The site on this target, a MarR family protein from Pseudonocardiaceae, mixes aromatic and aliphatic surfaces with charged side chains, many of them arginines. A binder has to cover the nonpolar parts without stranding charges away from water. The starting design is a 94-residue minibinder that meets the site with two helices.

Target sequence: MLNLVHESSGEMTVGGLAGGMGVAQPVASRTVAACIADGLLRRAASQADGRRTVLELTGAGEAERRRFASEQRETFELITTAWTAAERDQFARFLIRYSQDSSNWPSRRTSSDSE

Starting binder sequence: GEEEEGEEEEEEGEKERKLVRLKVEYAAYYLAYLELKFKFIIFIIKADDDDDDDDDDDDDDDEIIDKILRMMLLNFLQAMSAKKKIKRLEAELQ

Predicted complex (target, then binder):
């Protein structure tokens, strides 16, 4: 039921989501609140530290995720119909690299300070 | 050259095909997440510019924003899950 959440990042927290998604903390908090209000997420005790609160997908969240996942994969395959398998692979590799480099970007306060 | 070697090659072939599928899934989920994040940013900018326009459904705006944010989060989580599976499977193939 919670396999994607556990496999993606271990434990999910509001702060971790803000950092990973590259959004301000209030945006992450609103996102989490919206998901909890719709029954897609719930708060739970951390398995690594039982005093900490983490976030987990509910059964309804998993169902919604699967519905959207099918649509997103099909759309991507249609858009890339003319691409070779090698091109799709390389594009995914660049996206993975971009995601990682993007995660390092929120700590570039030096650019802001230089003003 | 034995028949067990042939079965191991088929298992590696299946893992390689799964890896290709996972990369396609990752790309699809990550792009969807980025698109939704961009839509959210544009929506907020337009709301600032048109704060006194005929926006007679404030509840509709909140519903639209919350839908975008929920979909953004779900696609982000799917992308991170696929990325983790990709990393695990690549380690198994090396």
């Amino acid at each position: 039921m919670l396999n994607l959440v556990h496999e993606s990042s271990g434990e999910m927290t509001v702060g971790g989501l803000a950092g990973g998604m590259g959004v301000a903390q209030p945006v992450a908090s609103r996102t989490v609140a919206a998901c909890i209000a719709d029954g897609l997420l719930r708060r739970a005790a951390s398995q690594a530290d039982g005093r900490r609160t983490v976030l987990e997908l509910t059964g309804a969240g998993e169902a919604e995720r699967r519905r959207f996942a099918s649509e997103q994969r099909e759309t991507f395959e249609l858009i890339t119909t003319a691409w070779t398998a090698a091109e799709r692979d390389q594009f995914a590799r660049f996206l993975i690299r971009y995601s990682q480099d993007s995660s390092n970007w929120p700590s570039r306060r030096t650019s802001s300070d230089s003003e | 050259g034995e028949e067990e070697e042939g079965e191991e090659e088929e298992e590696e072939g299946e893992k390689e095909r799964k890896l290709v599928r996972l990369k396609v899934e990752y790309a699809a989920y990550y792009l969807a997440y980025l698109e939704l994040k961009f839509k959210f940013i544009i929506f907020i900018i337009k709301a600032d510019d048109d704060d006194d326009d005929d926006d007679d459904d404030d509840d509709d705006d909140d519903e639209i924003i919350d839908k975008i944010l929920r979909m953004m989060l779900l696609n982000f989580l799917q992308a991170m899950s696929a990325k983790k599976k990709i990393k695990r499977l690549e380690a198994e193939l090396q």

Every structure and binding outcome here is computed, and none comes from measurement. Each step edits the incumbent, the best design so far, and is compared with it.

Step 1, L31Y, replaces a leucine in the binder's first helix that rests against target Phe76, Phe91 and Leu95. Owing to this edit, the modelled complex weakens greatly. The tyrosine loses Phe76 and only grazes the other two, suggesting that a rigid ring with a polar tip fits this nonpolar cluster poorly.

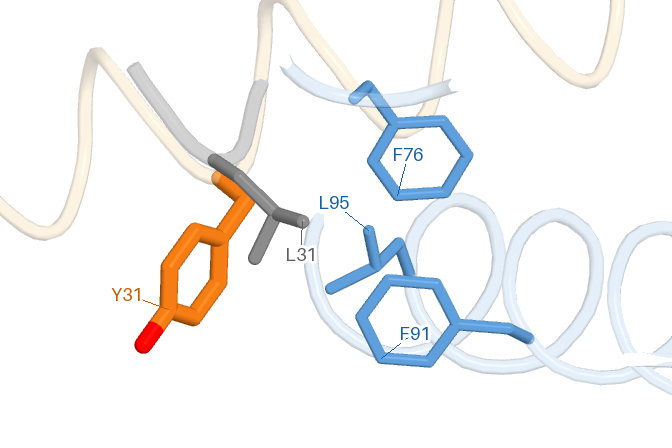
L31Y beside target Phe76, Phe91 and Leu95, with the old side chain gray, the new one orange and target residues blue. Dashes in these pictures mark polar contacts in a single prediction; the text goes by what most predictions agree on, which may be fewer bonds.

Step 2, K84I, changes a second-helix lysine that brushes target His6 and Gly10. The variant is predicted to bind worse. The isoleucine merely skims target Leu4, while binder Lys23 loses its packing against target Asp89 and binder Tyr26 gains a hydrogen bond to target Ser99. These scattered changes offer no clear explanation.

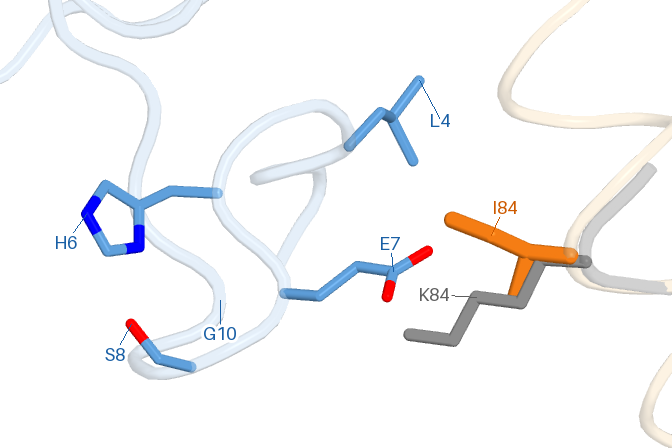
K84I near target Leu4, His6 and Gly10.

Step 3, V24E, puts an acid in place of a first-helix valine lying against target Phe76. Under this edit, predicted binding is far worse. No reliable docking emerges, plausibly because a carboxylate is a poor substitute for hydrocarbon beside an aromatic ring.

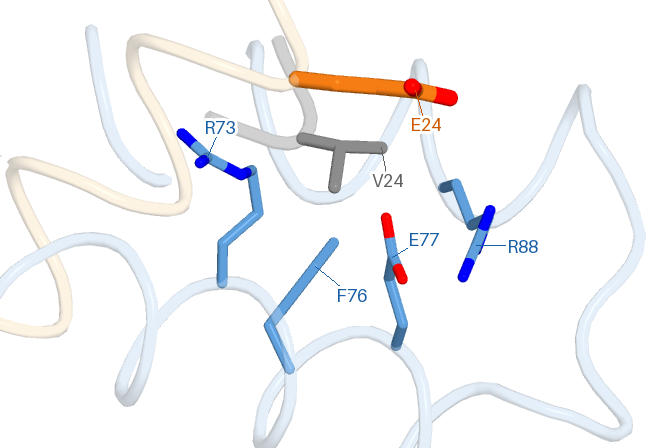
V24E with target Arg73, Phe76, Glu77 and Arg88.

Step 4, Q78E, alters a second-helix glutamine that contacts target Arg65 and Ala69 and hydrogen-bonds to the Arg65 backbone. If it is applied, binding is expected to stay about level, so the incumbent stands. The glutamate keeps both contacts and trades the hydrogen bond for a salt bridge to Arg65, apparently an even exchange.

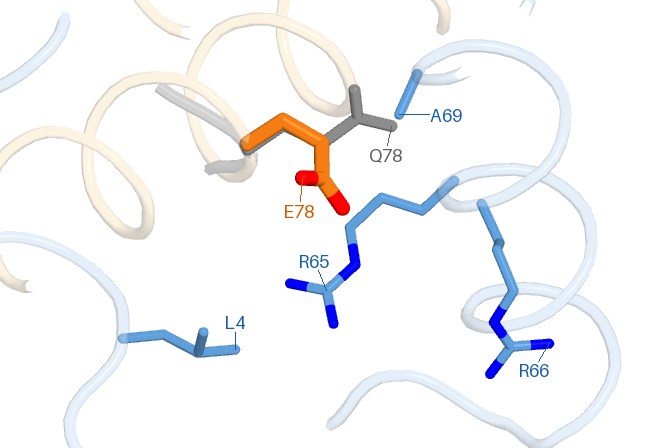
Q78E beside target Arg65 and Ala69.

Step 5, K37I, removes a first-helix lysine that hydrogen-bonds to the backbone of target Met21 and Gly22. The computed complex weakens. The isoleucine cannot donate those bonds and hardly reaches Met21, and binder Leu73 also loses contact with that methionine. A looser hold on this patch may be the cause.

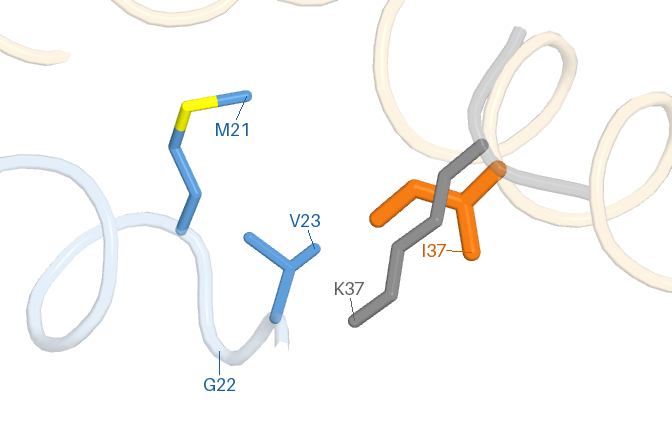
K37I near target Met21, Gly22 and Val23.

Step 6 is A28K/L69D/K83H. Binder Ala28 sits against target Gln72 and Phe76, binder Leu69 against target Arg30 and Thr31, and binder Lys83 against target Ile96. This variant is predicted to bind far worse, and its placement is uncertain. Two nonpolar contact residues become charged, a likely cost, though no edit can be singled out.

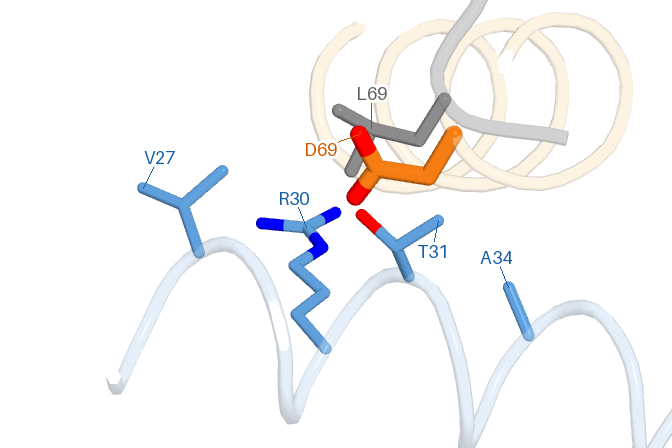
L69D, with the variant laid onto the incumbent's pose, near target Val27, Arg30, Thr31 and Ala34.

Step 7, V24A, shortens the binder valine that touches target Phe76. Under this edit, modelled binding is much worse, with no dependable pose. Since alanine and glutamate both fare badly, the position seems to need nonpolar bulk, and simply being uncharged is not enough.

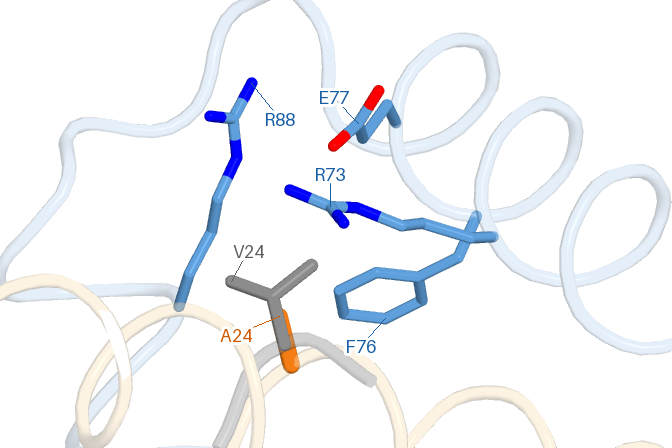
V24A with target Arg73, Phe76, Glu77 and Arg88.

Step 8, K23R, changes a first-helix lysine that contacts target Ala92 and forms a salt bridge with target Asp89, close to the like charge of target Arg93. If it is applied, predicted binding goes up, and the variant becomes the incumbent. The arginine keeps the bridge and now lies along Arg93 and Ile96, its broad guanidinium group probably offering more contact surface. Binder Tyr26 and Tyr29 also gain hydrogen bonds to target Ser99 and Arg73, respectively.

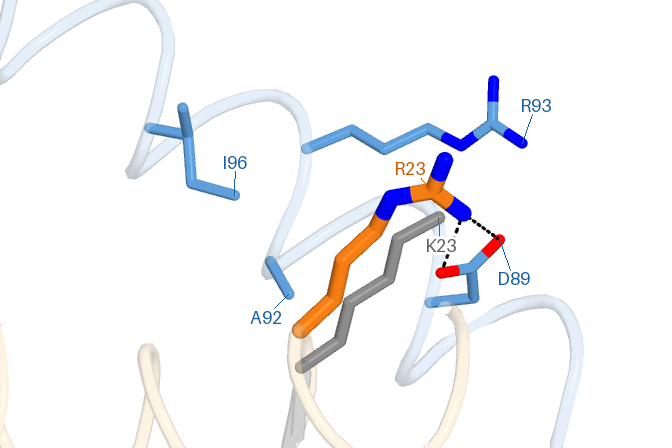
K23R among target Asp89, Ala92, Arg93 and Ile96.

Step 9 is E25T/R70H/L73H. Binder Glu25 contacts target Arg73, binder Arg70 pairs with target Asp38, and binder Leu73 nestles against target Leu17, Met21 and Thr31. Owing to these edits, the modelled complex weakens sharply and has no trustworthy arrangement. Losing the salt bridge and placing a polar ring in a nonpolar patch could each contribute.

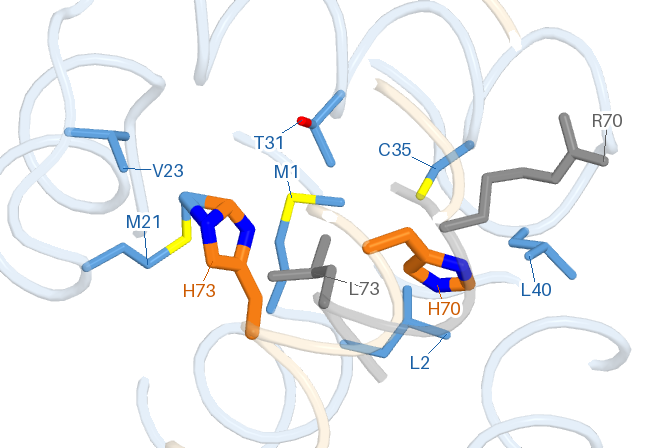
L73H and R70H with target Met21, Thr31, Cys35 and Leu40.

Step 10, E25Q/L69Y/K84R, changes the binder's Glu25, beside target Arg73; its Leu69, against target Arg30 and Thr31; and its Lys84, which has no consistent partner. The interface is predicted to bind much worse. Gln25 still touches Arg73, Arg84 just reaches target Gly10, and Tyr69 exchanges Arg30 for target Val27. Binder Phe40, Ile65 and Asp66 lose packing nearby, so the tyrosine may crowd this region, although its effect is not isolated.

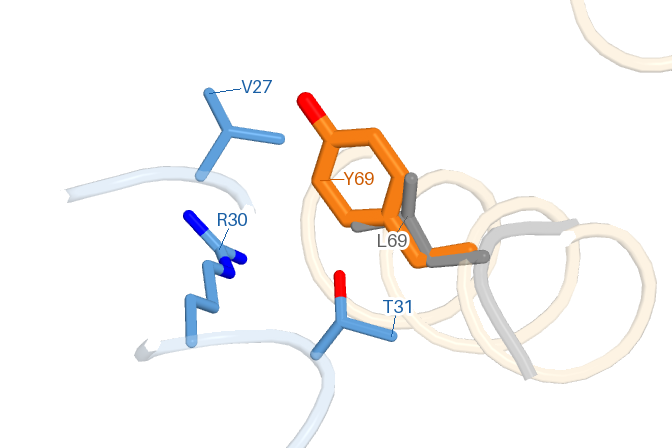
L69Y beside target Val27, Arg30 and Thr31.

Step 11, R70K, swaps a second-helix arginine that touches target Ala34 and Cys35 and bridges to Asp38. Under this edit, computed binding is essentially unaffected, and the incumbent is retained. The lysine reproduces these contacts, implying that either long, positive side chain serves.

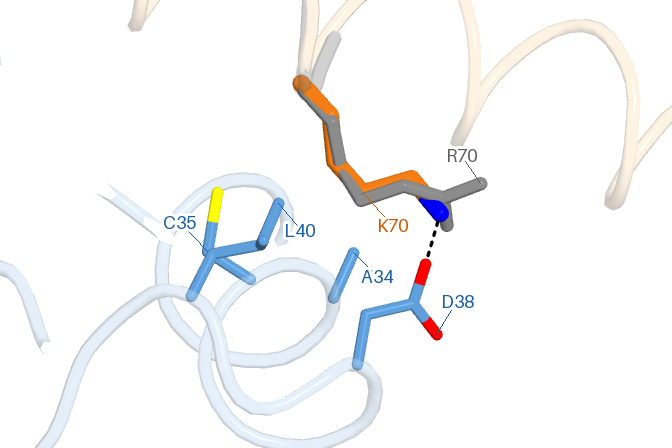
R70K with target Ala34, Cys35, Asp38 and Leu40.

Step 12, V20W, enlarges a first-helix valine that contacts target Asp89. If it is applied, binding is expected to go down. The tryptophan adds contacts with target Ala85 and Ala86, but binder Arg23 loses target Ile96. The large ring may gain surface at the expense of its neighbor's fit.

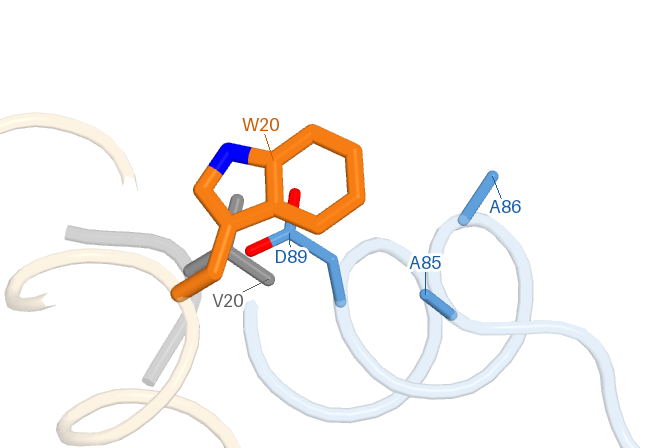
V20W near target Ala85, Ala86 and Asp89.

Step 13 is Y29F/L69H/L74V. Binder Tyr29 touches target Ala69 and hydrogen-bonds to target Arg73, binder Leu69 meets target Arg30 and Thr31, and binder Leu74 lies against target Glu64, Arg65 and Phe68. The predicted complex weakens severely, leaving no credible pose. A hydroxyl and two leucine surfaces disappear together, so their individual costs are unknown.

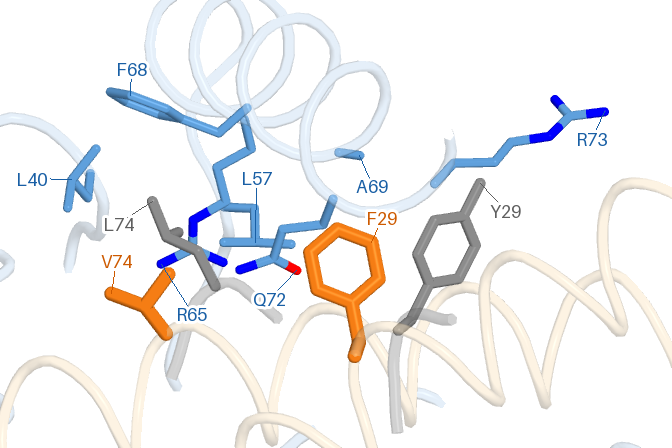
Y29F and L74V with target Arg65, Phe68, Ala69 and Arg73.

Step 14 is E25D/A27E/R70V. Binder Glu25 rests on target Arg73, binder Ala27 fits against target Phe76 and Ala92, and binder Arg70 pairs with target Asp38. This variant is predicted to bind far worse and cannot be placed with confidence. Valine cannot form the salt bridge, and glutamate probably suits the snug space at position 27 poorly, but the effects cannot be separated.

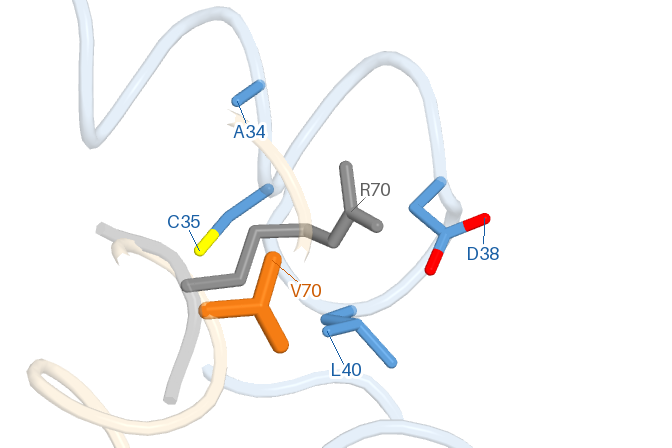
R70V, with the variant laid onto the incumbent's pose, near target Ala34, Cys35, Asp38 and Leu40.

Step 15, F76T, removes the ring of the binder's own Phe76, which sits in the second helix against target Val5, Gly20 and Met21. Under this edit, modelled binding is about the same, and the incumbent stays. The threonine still reaches Gly20 and Met21, while gains and losses elsewhere appear to balance. The ring therefore seems dispensable.

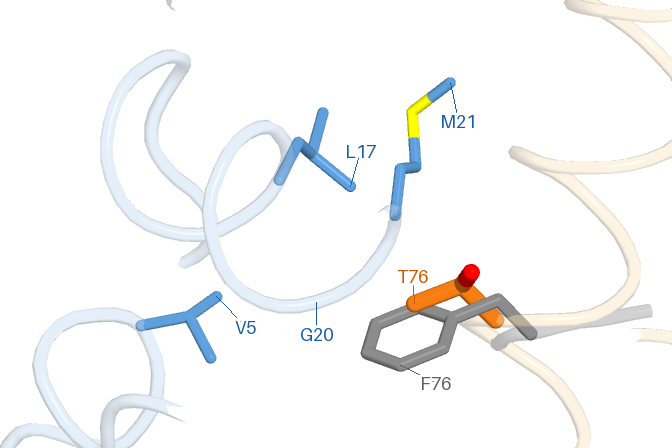
F76T with target Val5, Leu17, Gly20 and Met21.

Step 16 is R23Q/A27S/F76V. Binder Arg23 bridges to target Asp89, binder Ala27 touches target Phe76 and Ala92, and binder Phe76 covers target Val5, Gly20 and Met21. If these edits are applied, predicted binding drops steeply. Gln23 loses the bridge, Ser27 trades target Phe76 for Leu95 and Ile96, and Val76 keeps Gly20 and Met21 while reaching target Leu2 and Leu17. Because threonine is tolerated at position 76, the first-helix edits are the likelier causes, though neither is tested alone.

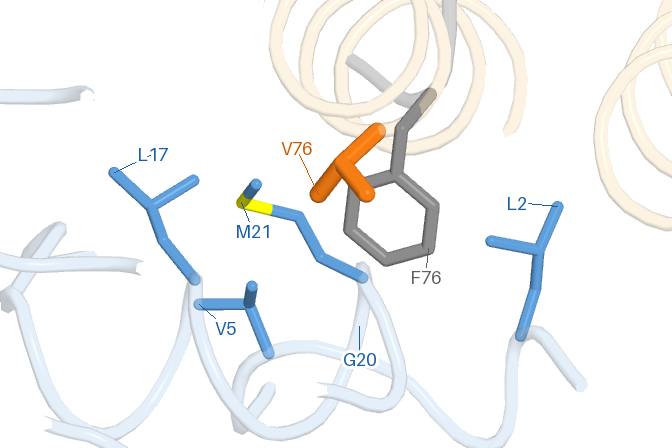
F76V with target Leu2, Leu17, Gly20 and Met21.

Step 17 is Y33R/D62N/S81R. Binder Tyr33 contacts target Met21 and hydrogen-bonds to its backbone, binder Asp62 forms a salt bridge with target Arg30, and binder Ser81 has no regular contact. Owing to these edits, the computed complex strengthens, and the variant becomes the incumbent. Arg33 hydrogen-bonds to the target Gly20 backbone, Asn62 hydrogen-bonds to Arg30, and Arg81 lies against target Arg65 despite their like charges. Binder Leu36, Leu69 and Asn75 gain contacts with target Phe68, Val27 and Gln72, respectively, while binder Lys37 loses both backbone bonds. The benefit may come from this overall resettling and cannot be assigned to one edit.

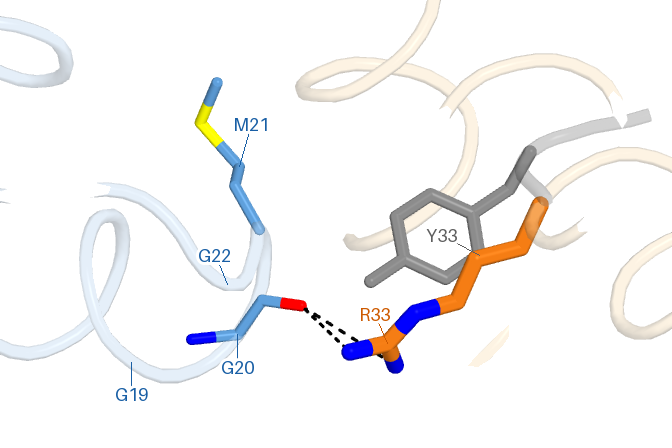
Y33R near target Gly19, Gly20, Met21 and Gly22.

The best design overall carries K23R/Y33R/D62N/S81R. It is predicted to bind better than the starting design, with a confidently modelled interface.

Final binder sequence: GEEEEGEEEEEEGEKERKLVRLRVEYAAYYLARLELKFKFIIFIIKADDDDDDDDDDDDDDNEIIDKILRMMLLNFLQAMRAKKKIKRLEAELQ

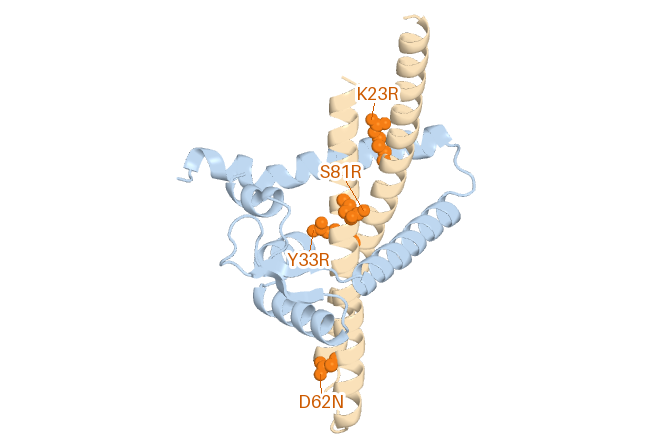
The whole final complex, with the target pale blue, the binder pale orange and side chains that differ from the start as orange spheres.

For this target, the predictions favor a closely fitted nonpolar core bordered by long polar side chains. On the binder's first helix, Val24 and Leu31 have the clearest support, supplying aliphatic bulk against target Phe76 and, for Leu31, Phe91 and Leu95. Small Ala27 and Ala28 complete that face. On the second helix, Leu69, Leu73 and Leu74 cover the surface around target Val27, Met21 and Arg65, although the case for these leucines and alanines rests on contacts and combined edits.

Around the core, the predictions favor arginine at binder position 23, facing target Asp89, and accept arginine or lysine at 70, facing target Asp38. Binder position 78 takes glutamine or glutamate, and 76 takes phenylalanine or threonine. Arg33, Asn62 and Arg81 are supported only as a set. The changes to avoid are shrinking or charging binder Val24, putting tyrosine at 31 or tryptophan at 20, and replacing Lys37 or Lys84 with isoleucine.